# Minibinder variants against aspartyl-tRNA amidotransferase

The target was aspartyl-tRNA amidotransferase from the Patescibacteria group.

Target sequence: MDTRERMDKDFTGAVKARDAFAVSALRMLRAALKNAEIEKMSALVEDDVVDVISREIKKVRDSLESFESAGRTDLADKARQEIEIISRYQPTQLTDDEIRSVIKKVIADLSGNGTMNFGQVMSGVTKETKGHASGTRVSQLVKDELSSTAP

Starting binder: MSPKRRRIIEALDGMERIYRKAVAEGLSPEGYEEYENLFAEAYKLSRDEIDLPAELLRISDLFDDWLMAQ

Computed backbone of the complex, before any changes:
């Protein structure tokens, strides 16, 4: 069962169970997928769905940080519950060791093309890890790897 | 009023109309699909608006509470 099919089944189940938080969070996530499909002008493949979920989680986390800074605990609590529900549809996340392996591969691939910088490594690693690793975690591990090999 | 803000308000008005019709007459598959389309449009457009996300959530919560009670 692909992620979107599982999500739609869970939405129907949440309505039947009268689970208000799950219904609300899944309605928003399903809306994001519908909008991505409209923008693509064709059916989403699993990689598209993973991208949408990752972007939605990031946006809710950014909103959570803003709500906390503004003292809006009512909105912050709601955002935390949304993240918890949406996170159920993320693919299995790569371990730090798996991310480091990707970083080393990308660095090796780029070393044959002249000057290598943080941006080039980040771009390659983000492409390879697509939805399986937090951008923040990848950024930190790339910085660590480039610092350990820098003069 | 910006054209983007007008579109958001129109989508919210449409959602509310479908909600009221559903309460009075029941919900058709066509009405449900139209509601989901309007929600998705308002959700997309309201991300950058300060006061409209709360109104979107208020209307969607009313609809979802009604739906769960059916």
């Amino acid at each position: 069962m692909d992620t979107r099919e599982r999500m739609d089944k869970d939405f129907t189940g949440a309505v039947k169970a009268r689970d208000a938080f799950a219904v609300s969070a899944l309605r928003m996530l399903r809306a994001a997928l519908k909008n991505a499909e409209i923008e693509k002008m064709s059916a989403l493949v699993e990689d598209d769905v993973v991208d949408v979920i990752s972007r939605e989680i990031k946006k809710v986390r950014d909103s959570l940080e803003s709500f906390e800074s503004a003292g809006r605990t009512d909105l912050a609590d709601k955002a935390r519950q949304e993240i918890e529900i949406i996170s159920r549809y993320q693919p299995t996340q790569l371990t730090d060791d798996e991310i480091r392996s990707v970083i080393k591969k990308v660095i090796a691939d780029l070393s044959g093309n002249g000057t290598m910088n943080f941006g080039q490594v980040m771009s390659g690693v983000t492409k390879e890890t697509k939805g399986h690793a937090s951008g923040t975690r990848v950024s930190q591990l790339v910085k660590d790897e480039l610092s350990s090999t820098a003069p | 009023m910006s054209p983007k803000r007008r579109r958001i308000i129109e989508a919210l008005d449409g959602m509310e109309r479908i909600y009221r019709k559903a309460v009075a007459e029941g919900l058709s598959p066509e009405g449900y699909e139209e509601y989901e389309n309007l929600f998705a449009e308002a959700y997309k457009l309201s991300r950058d608006e300060i006061d409209l996300p709360a109104e979107l959530l208020r209307i969607s919560d009313l609809f979802d509470d009604w739906l769960m009670a059916q």

Every structure and effect on binding reported here was computed, not measured.

## Y35F

The binder with Y35F was predicted to bind far less avidly than its parent, the starting design. Tyr35, in binder helix 2, only grazed target Arg27, yet with phenylalanine there the binder could not be placed reliably on the target. The mutation removed just the hydroxyl, which suggested that this group mattered, although its faint contact did not explain so large a loss.

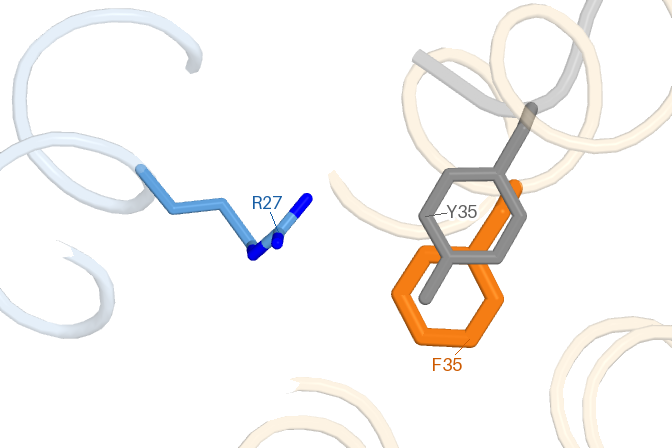
Y35F beside target Arg27, with the old side chain in gray, the new one in orange and the target residue in blue. Throughout, dashed lines are the polar contacts of just the one model drawn; the text goes by what most predictions agree on, which may be fewer bonds.

## N37D

Introducing N37D sharply lowered predicted binding. Asn37 in binder helix 2 had formed a hydrogen bond to target Lys34, and the aspartate variant gave no dependable binding mode. An acid next to a lysine might have been expected to form a salt bridge. One possible reason for the loss was that aspartate cannot donate hydrogen bonds as the amide does and is costlier to remove from water.

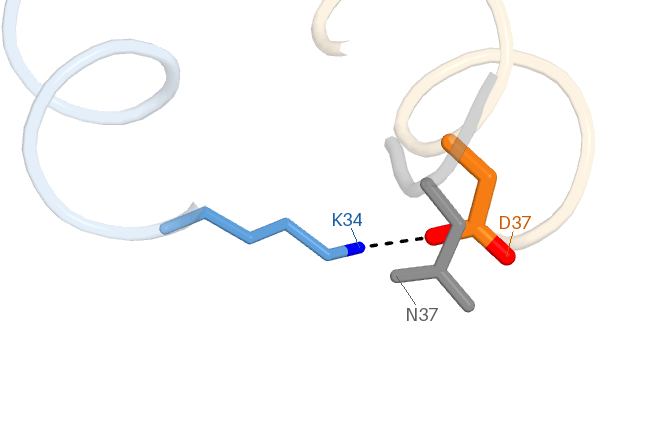
N37D with target Lys34.

## D64N

Per the model, binding after D64N moved strongly upward, and this variant became the parent. Asp64 in binder helix 3 had rested against target Val23 and Arg27 and formed a salt bridge with the arginine. Asn64 kept the Val23 contact and hydrogen-bonded to Arg27 instead, while binder Leu67 gained a contact with target Phe11. A neutral amide probably suited this partly hydrophobic spot better, since it could still engage the arginine without holding a charge against the valine.

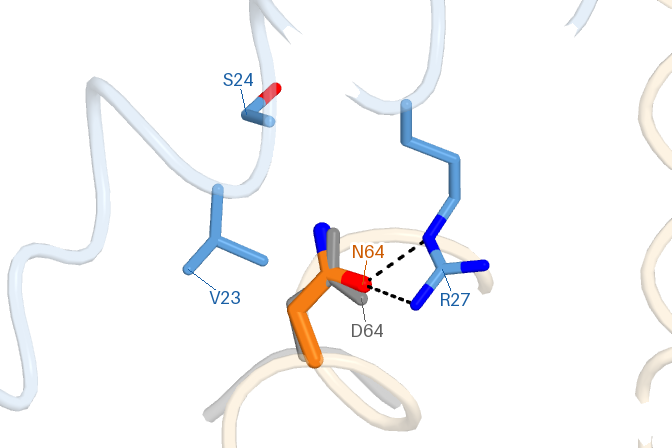
D64N with target Val23, Ser24 and Arg27.

## D61N

The computed verdict on D61N was a large loss against the new parent. Asp61 in binder helix 3 had only brushed target Ser24, and Asn61 made no consistent contact. The binder shifted on the target, and its Leu67 lost the contact with target Phe11. The same exchange that had helped one helical turn away thus hurt here, perhaps because this negative charge helped to orient the binder.

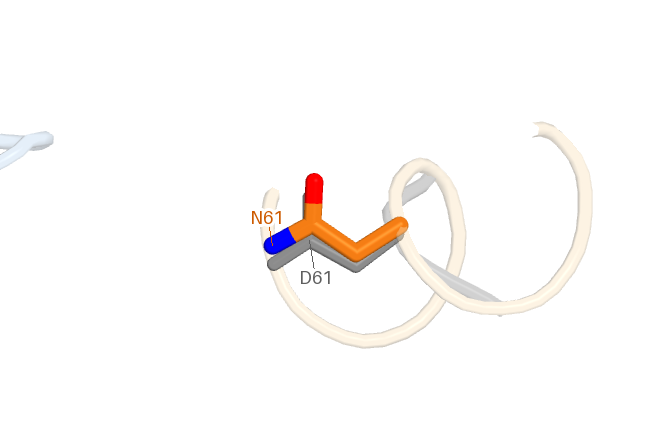
D61N with the parent superposed on the variant's placement, and no target residue near enough to draw.

## F39Q

For F39Q, predicted binding was down by a wide margin. Phe39 in binder helix 2 had packed against target Arg27, Met28 and Ala31. Gln39 held no lasting contact, and the binder adopted a different arrangement. The methionine, the alanine and the aliphatic stem of the arginine offered a largely nonpolar surface, which a flexible, polar side chain was probably ill suited to cover.

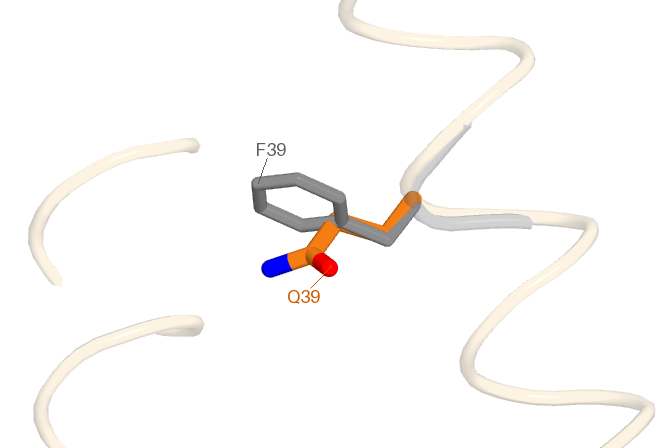
F39Q with the parent overlaid on the variant's placement, and no target residue within drawing range.

## Y43V

Y43V was strongly detrimental to modelled binding. Tyr43 in binder helix 2 had lain against target Met28 and Ala31 and hydrogen-bonded to target Glu56. No trustworthy complex emerged with valine. Its short, branched side chain could supply neither the reach of the ring nor the hydroxyl, and it is also less favorable in a helix. This variant did not separate those possible causes.

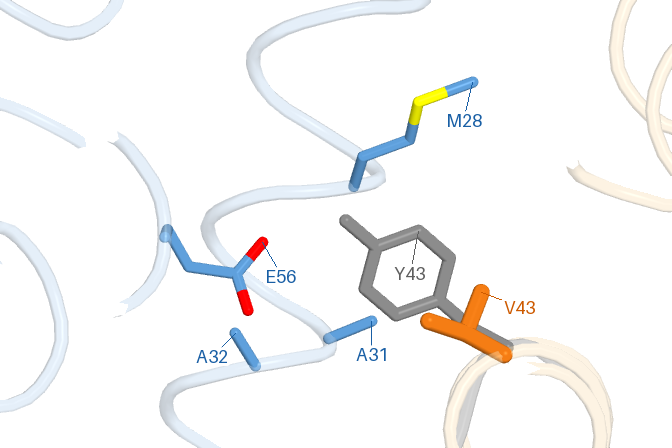
Y43V overlaid on the parent's placement, with target Met28, Ala31, Ala32 and Glu56.

## M68E

The M68E variant was expected to bind much less avidly than the parent. Met68, near the end of binder helix 3, had nestled among target Val15, Arg18, Ala20 and Val23, with a backbone hydrogen bond to Arg18. Glutamate left the binder's position uncertain. Despite the nearby arginine, the site was mostly lined with small hydrophobic residues, where burying a carboxylate was likely to be costly.

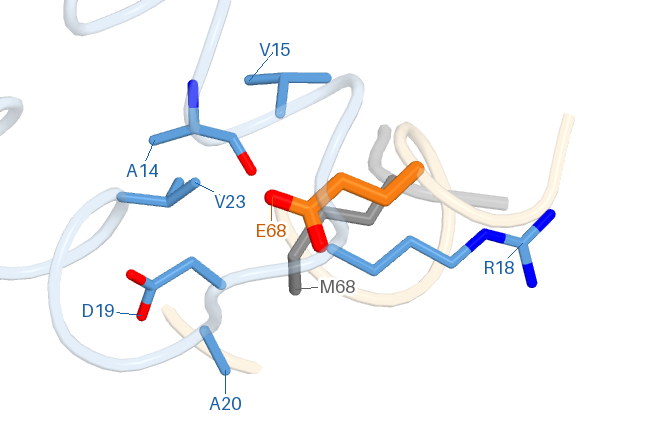
M68E overlaid on the parent's placement, with target Ala14, Val15, Arg18, Asp19, Ala20 and Val23.

## S60A

Introducing S60A greatly reduced computed binding. Ser60 in binder helix 3 made only marginal contact with target Arg27, but the alanine variant could not be docked with any certainty. Alanine generally favors helices, so the missing hydroxyl was a likelier cause than a weakened helix. The contacts alone did not account for the size of the effect.

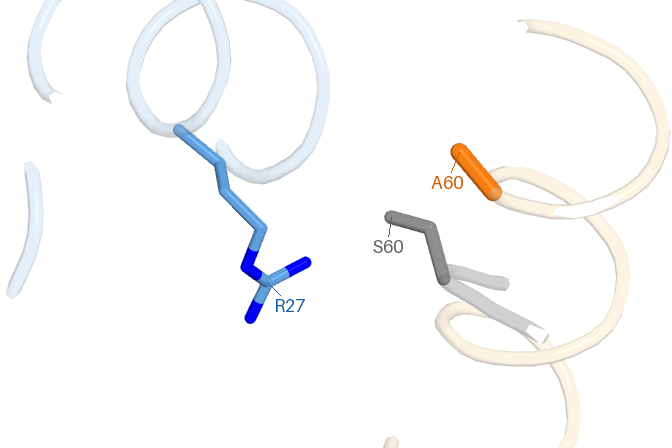
S60A with target Arg27.

## R47Q

In the model, R47Q moved binding neither up nor down to any clear degree, and it was not carried forward. In the parent, binder loop residue Arg47 lay against target Lys59, bringing like charges close together. Gln47 kept that packing and replaced the repulsion with a hydrogen bond. The local chemistry looked more favorable, but the outcome suggested that either long, polar side chain could serve.

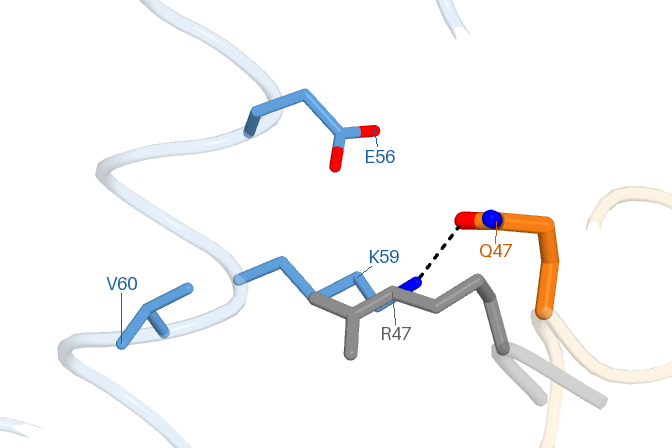
R47Q with target Glu56, Lys59 and Val60.

## E33Q

The predicted verdict on E33Q was neutral, and the parent was retained. Glu33 in binder helix 2 had formed a salt bridge with target Lys34, whereas Gln33 scarcely reached it. Binder Leu67 also lost its contact with target Phe11. Neither interaction therefore appeared essential. Salt bridges open to solvent often contribute little, because water competes well for both partners.

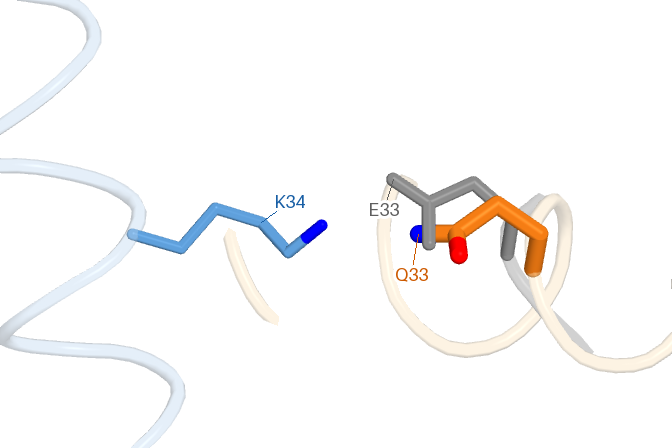
E33Q with target Lys34.

## R47P

With R47P, modelled binding was steeply down. Binder Arg47 had leaned on target Lys59, and with proline no reliable binding mode was found. Because glutamine had been tolerated here, loss of the positive charge was an unlikely cause. Proline restricts the backbone and lacks an amide hydrogen, so it may have distorted the loop between the binder's contacting helices.

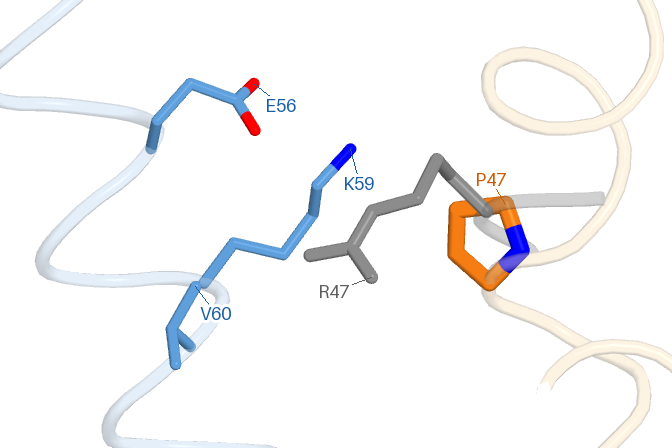
R47P with target Glu56, Lys59 and Val60.

## D61Y

D61Y was predicted to be highly detrimental to binding. Replacing binder Asp61, with its light touch on target Ser24, left the complex poorly defined. The bulk of tyrosine may have contributed, but the similarly sized replacement in D61N had also fared badly. Both mutations removed the carboxylate, which made loss of the charge the simplest shared explanation.

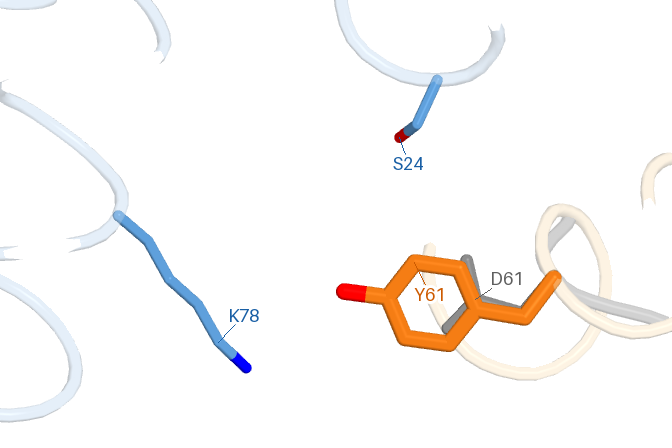
D61Y overlaid on the parent's placement, with target Ser24 and Lys78.

## S60E

The binder carrying S60E was predicted to bind far more weakly than the parent. Binder Ser60 sat just within reach of target Arg27, so glutamate could in principle have paired with that residue, but no convincing complex resulted. Together with S60A, this suggested a need for a small polar group that neither a methyl nor a long, charged side chain met.

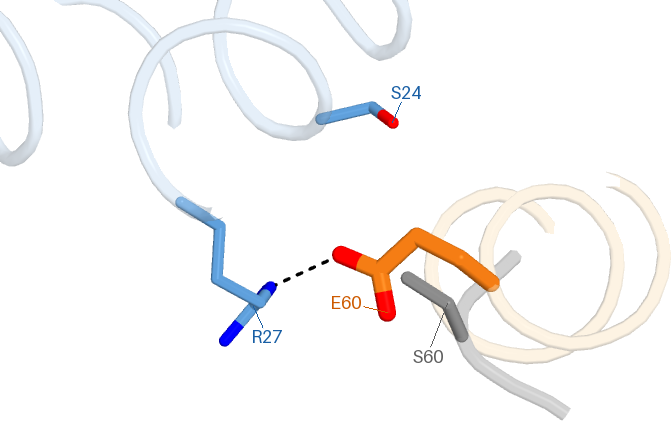
S60E with target Ser24 and Arg27.

## I50T

Introducing I50T left predicted binding essentially intact, and the mutation was not kept. Ile50, early in binder helix 3, had skimmed target Ser63, Ser66 and Phe67, while Thr50 made no persistent contact. Those glancing interactions apparently contributed little in this parent, so a smaller, more polar residue was tolerated.

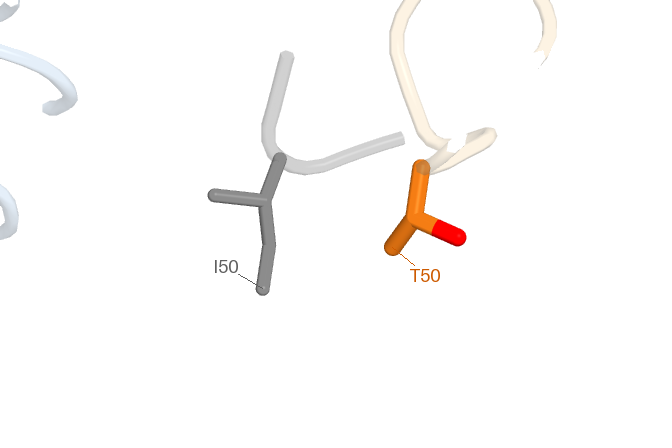
I50T with the parent superposed on the variant's placement, and no target residue close enough to show.

## M68F

Per the model, binding after M68F moved far downward. The fit of binder Met68 against target Val15, Arg18, Ala20 and Val23 gave way to an uncertain placement of the whole binder. Hydrophobicity alone was evidently insufficient. With glutamate also disfavored, the site seemed to need a side chain that was both nonpolar and pliable, and a broad, rigid ring may not have fitted.

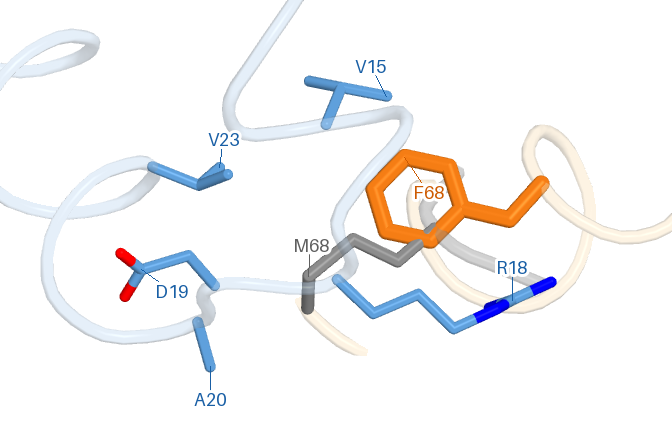
M68F with target Val15, Arg18, Asp19, Ala20 and Val23.

## A40F

The computed verdict on A40F was a heavy loss. Ala40 in binder helix 2 had sat against target Ala31 and Lys34, with a backbone hydrogen bond to target Asn35. In the variant, the binder lay differently and Phe40 met target Lys58, Lys59 and Asp62 instead. The helices probably approached too closely at the original site to admit a ring, so the new contacts reflected displacement of the binder.

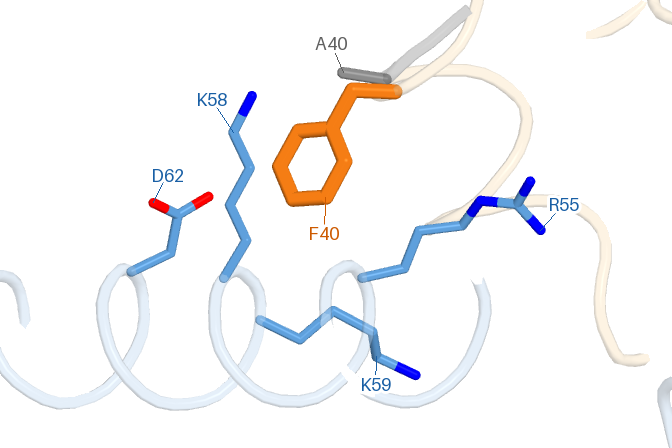
A40F with the parent superposed on the variant's placement, showing target Arg55, Lys58, Lys59 and Asp62.

## P53Y

For P53Y, predicted binding was up, and the variant became the parent, now carrying D64N+P53Y. Pro53 in binder helix 3 had made no stable contact, whereas Tyr53 packed against target Phe67. Elsewhere, binder Asp61 gained a salt bridge to target Lys78, while target Lys34 lost its salt bridge with binder Glu33 and its packing with binder Ala40. The aromatic contact plausibly drove the gain, although removing a proline from the helix or forming the new salt bridge could also have helped.

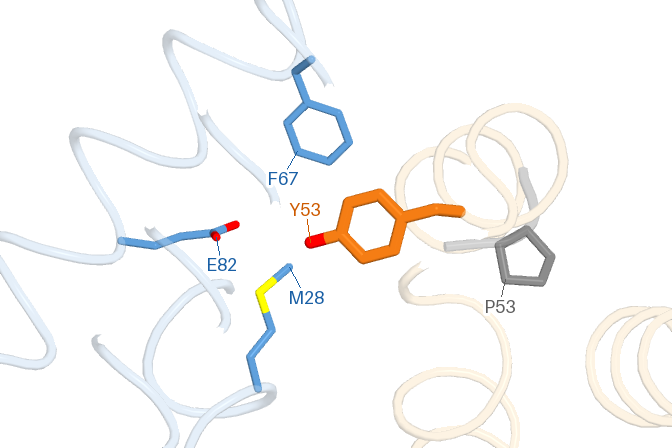
P53Y with target Met28, Phe67 and Glu82.

## S60T

S60T was about neutral for modelled binding relative to the new parent, and it was not adopted. Like the serine, binder Thr60 only just reached target Arg27. Threonine retained a hydroxyl on a short side chain, unlike alanine or glutamate. This supported a role for that group, with the caveat that the other substitutions had been made in the earlier parent.

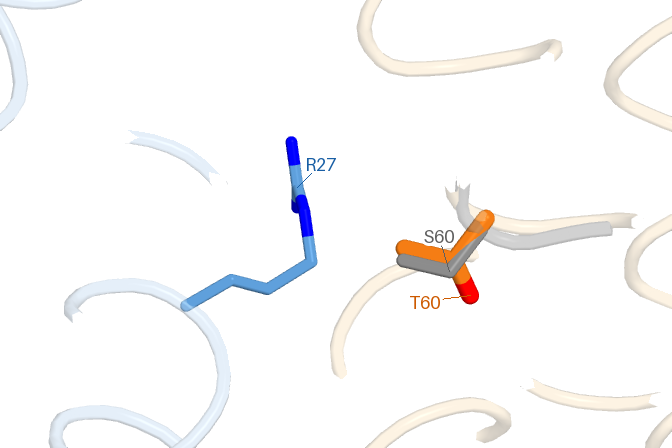
S60T with target Arg27.

## D64N+P53Y

The best design overall was D64N+P53Y. It was predicted to bind far better than the starting binder, and its interface was modelled with confidence.

Final binder: MSPKRRRIIEALDGMERIYRKAVAEGLSPEGYEEYENLFAEAYKLSRDEIDLYAELLRISDLFNDWLMAQ

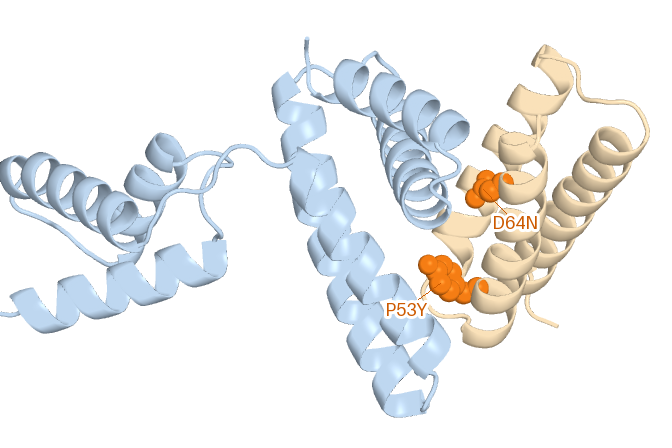
The whole final complex, with the target in pale blue, the binder in pale orange and the side chains changed by D64N+P53Y as orange spheres.

## What the predictions favored

On binder helix 2, the predictions favored aromatic residues at positions 39 and 43 to cover the surface around target Met28, with Tyr43 also hydrogen-bonding to target Glu56. They preferred a small residue at 40 opposite target Ala31, asparagine over aspartate at 37 beside target Lys34, and tyrosine over phenylalanine at 35 beside target Arg27.

On binder helix 3, they favored a neutral amide at 64 against target Val23 and Arg27, tyrosine at 53 against target Phe67, and flexible methionine at 68 among target Val15, Arg18, Ala20 and Val23. Binder position 60 did best with a small hydroxyl side chain, and 61 with aspartate, which paired with target Lys78 in the final design.

Binder positions 33, 47 and 50 each tolerated a neutral polar replacement. The changes to avoid, according to the predictions, were proline in the loop at 47, bulk at 40, an acid or a ring at 68, and loss of the rings at 39 and 43 or the charge at 61. Adding an acid near a target lysine or arginine was disfavored each time, and faint contact, as at binder positions 35, 60 and 61, did not mean that a residue was free to change.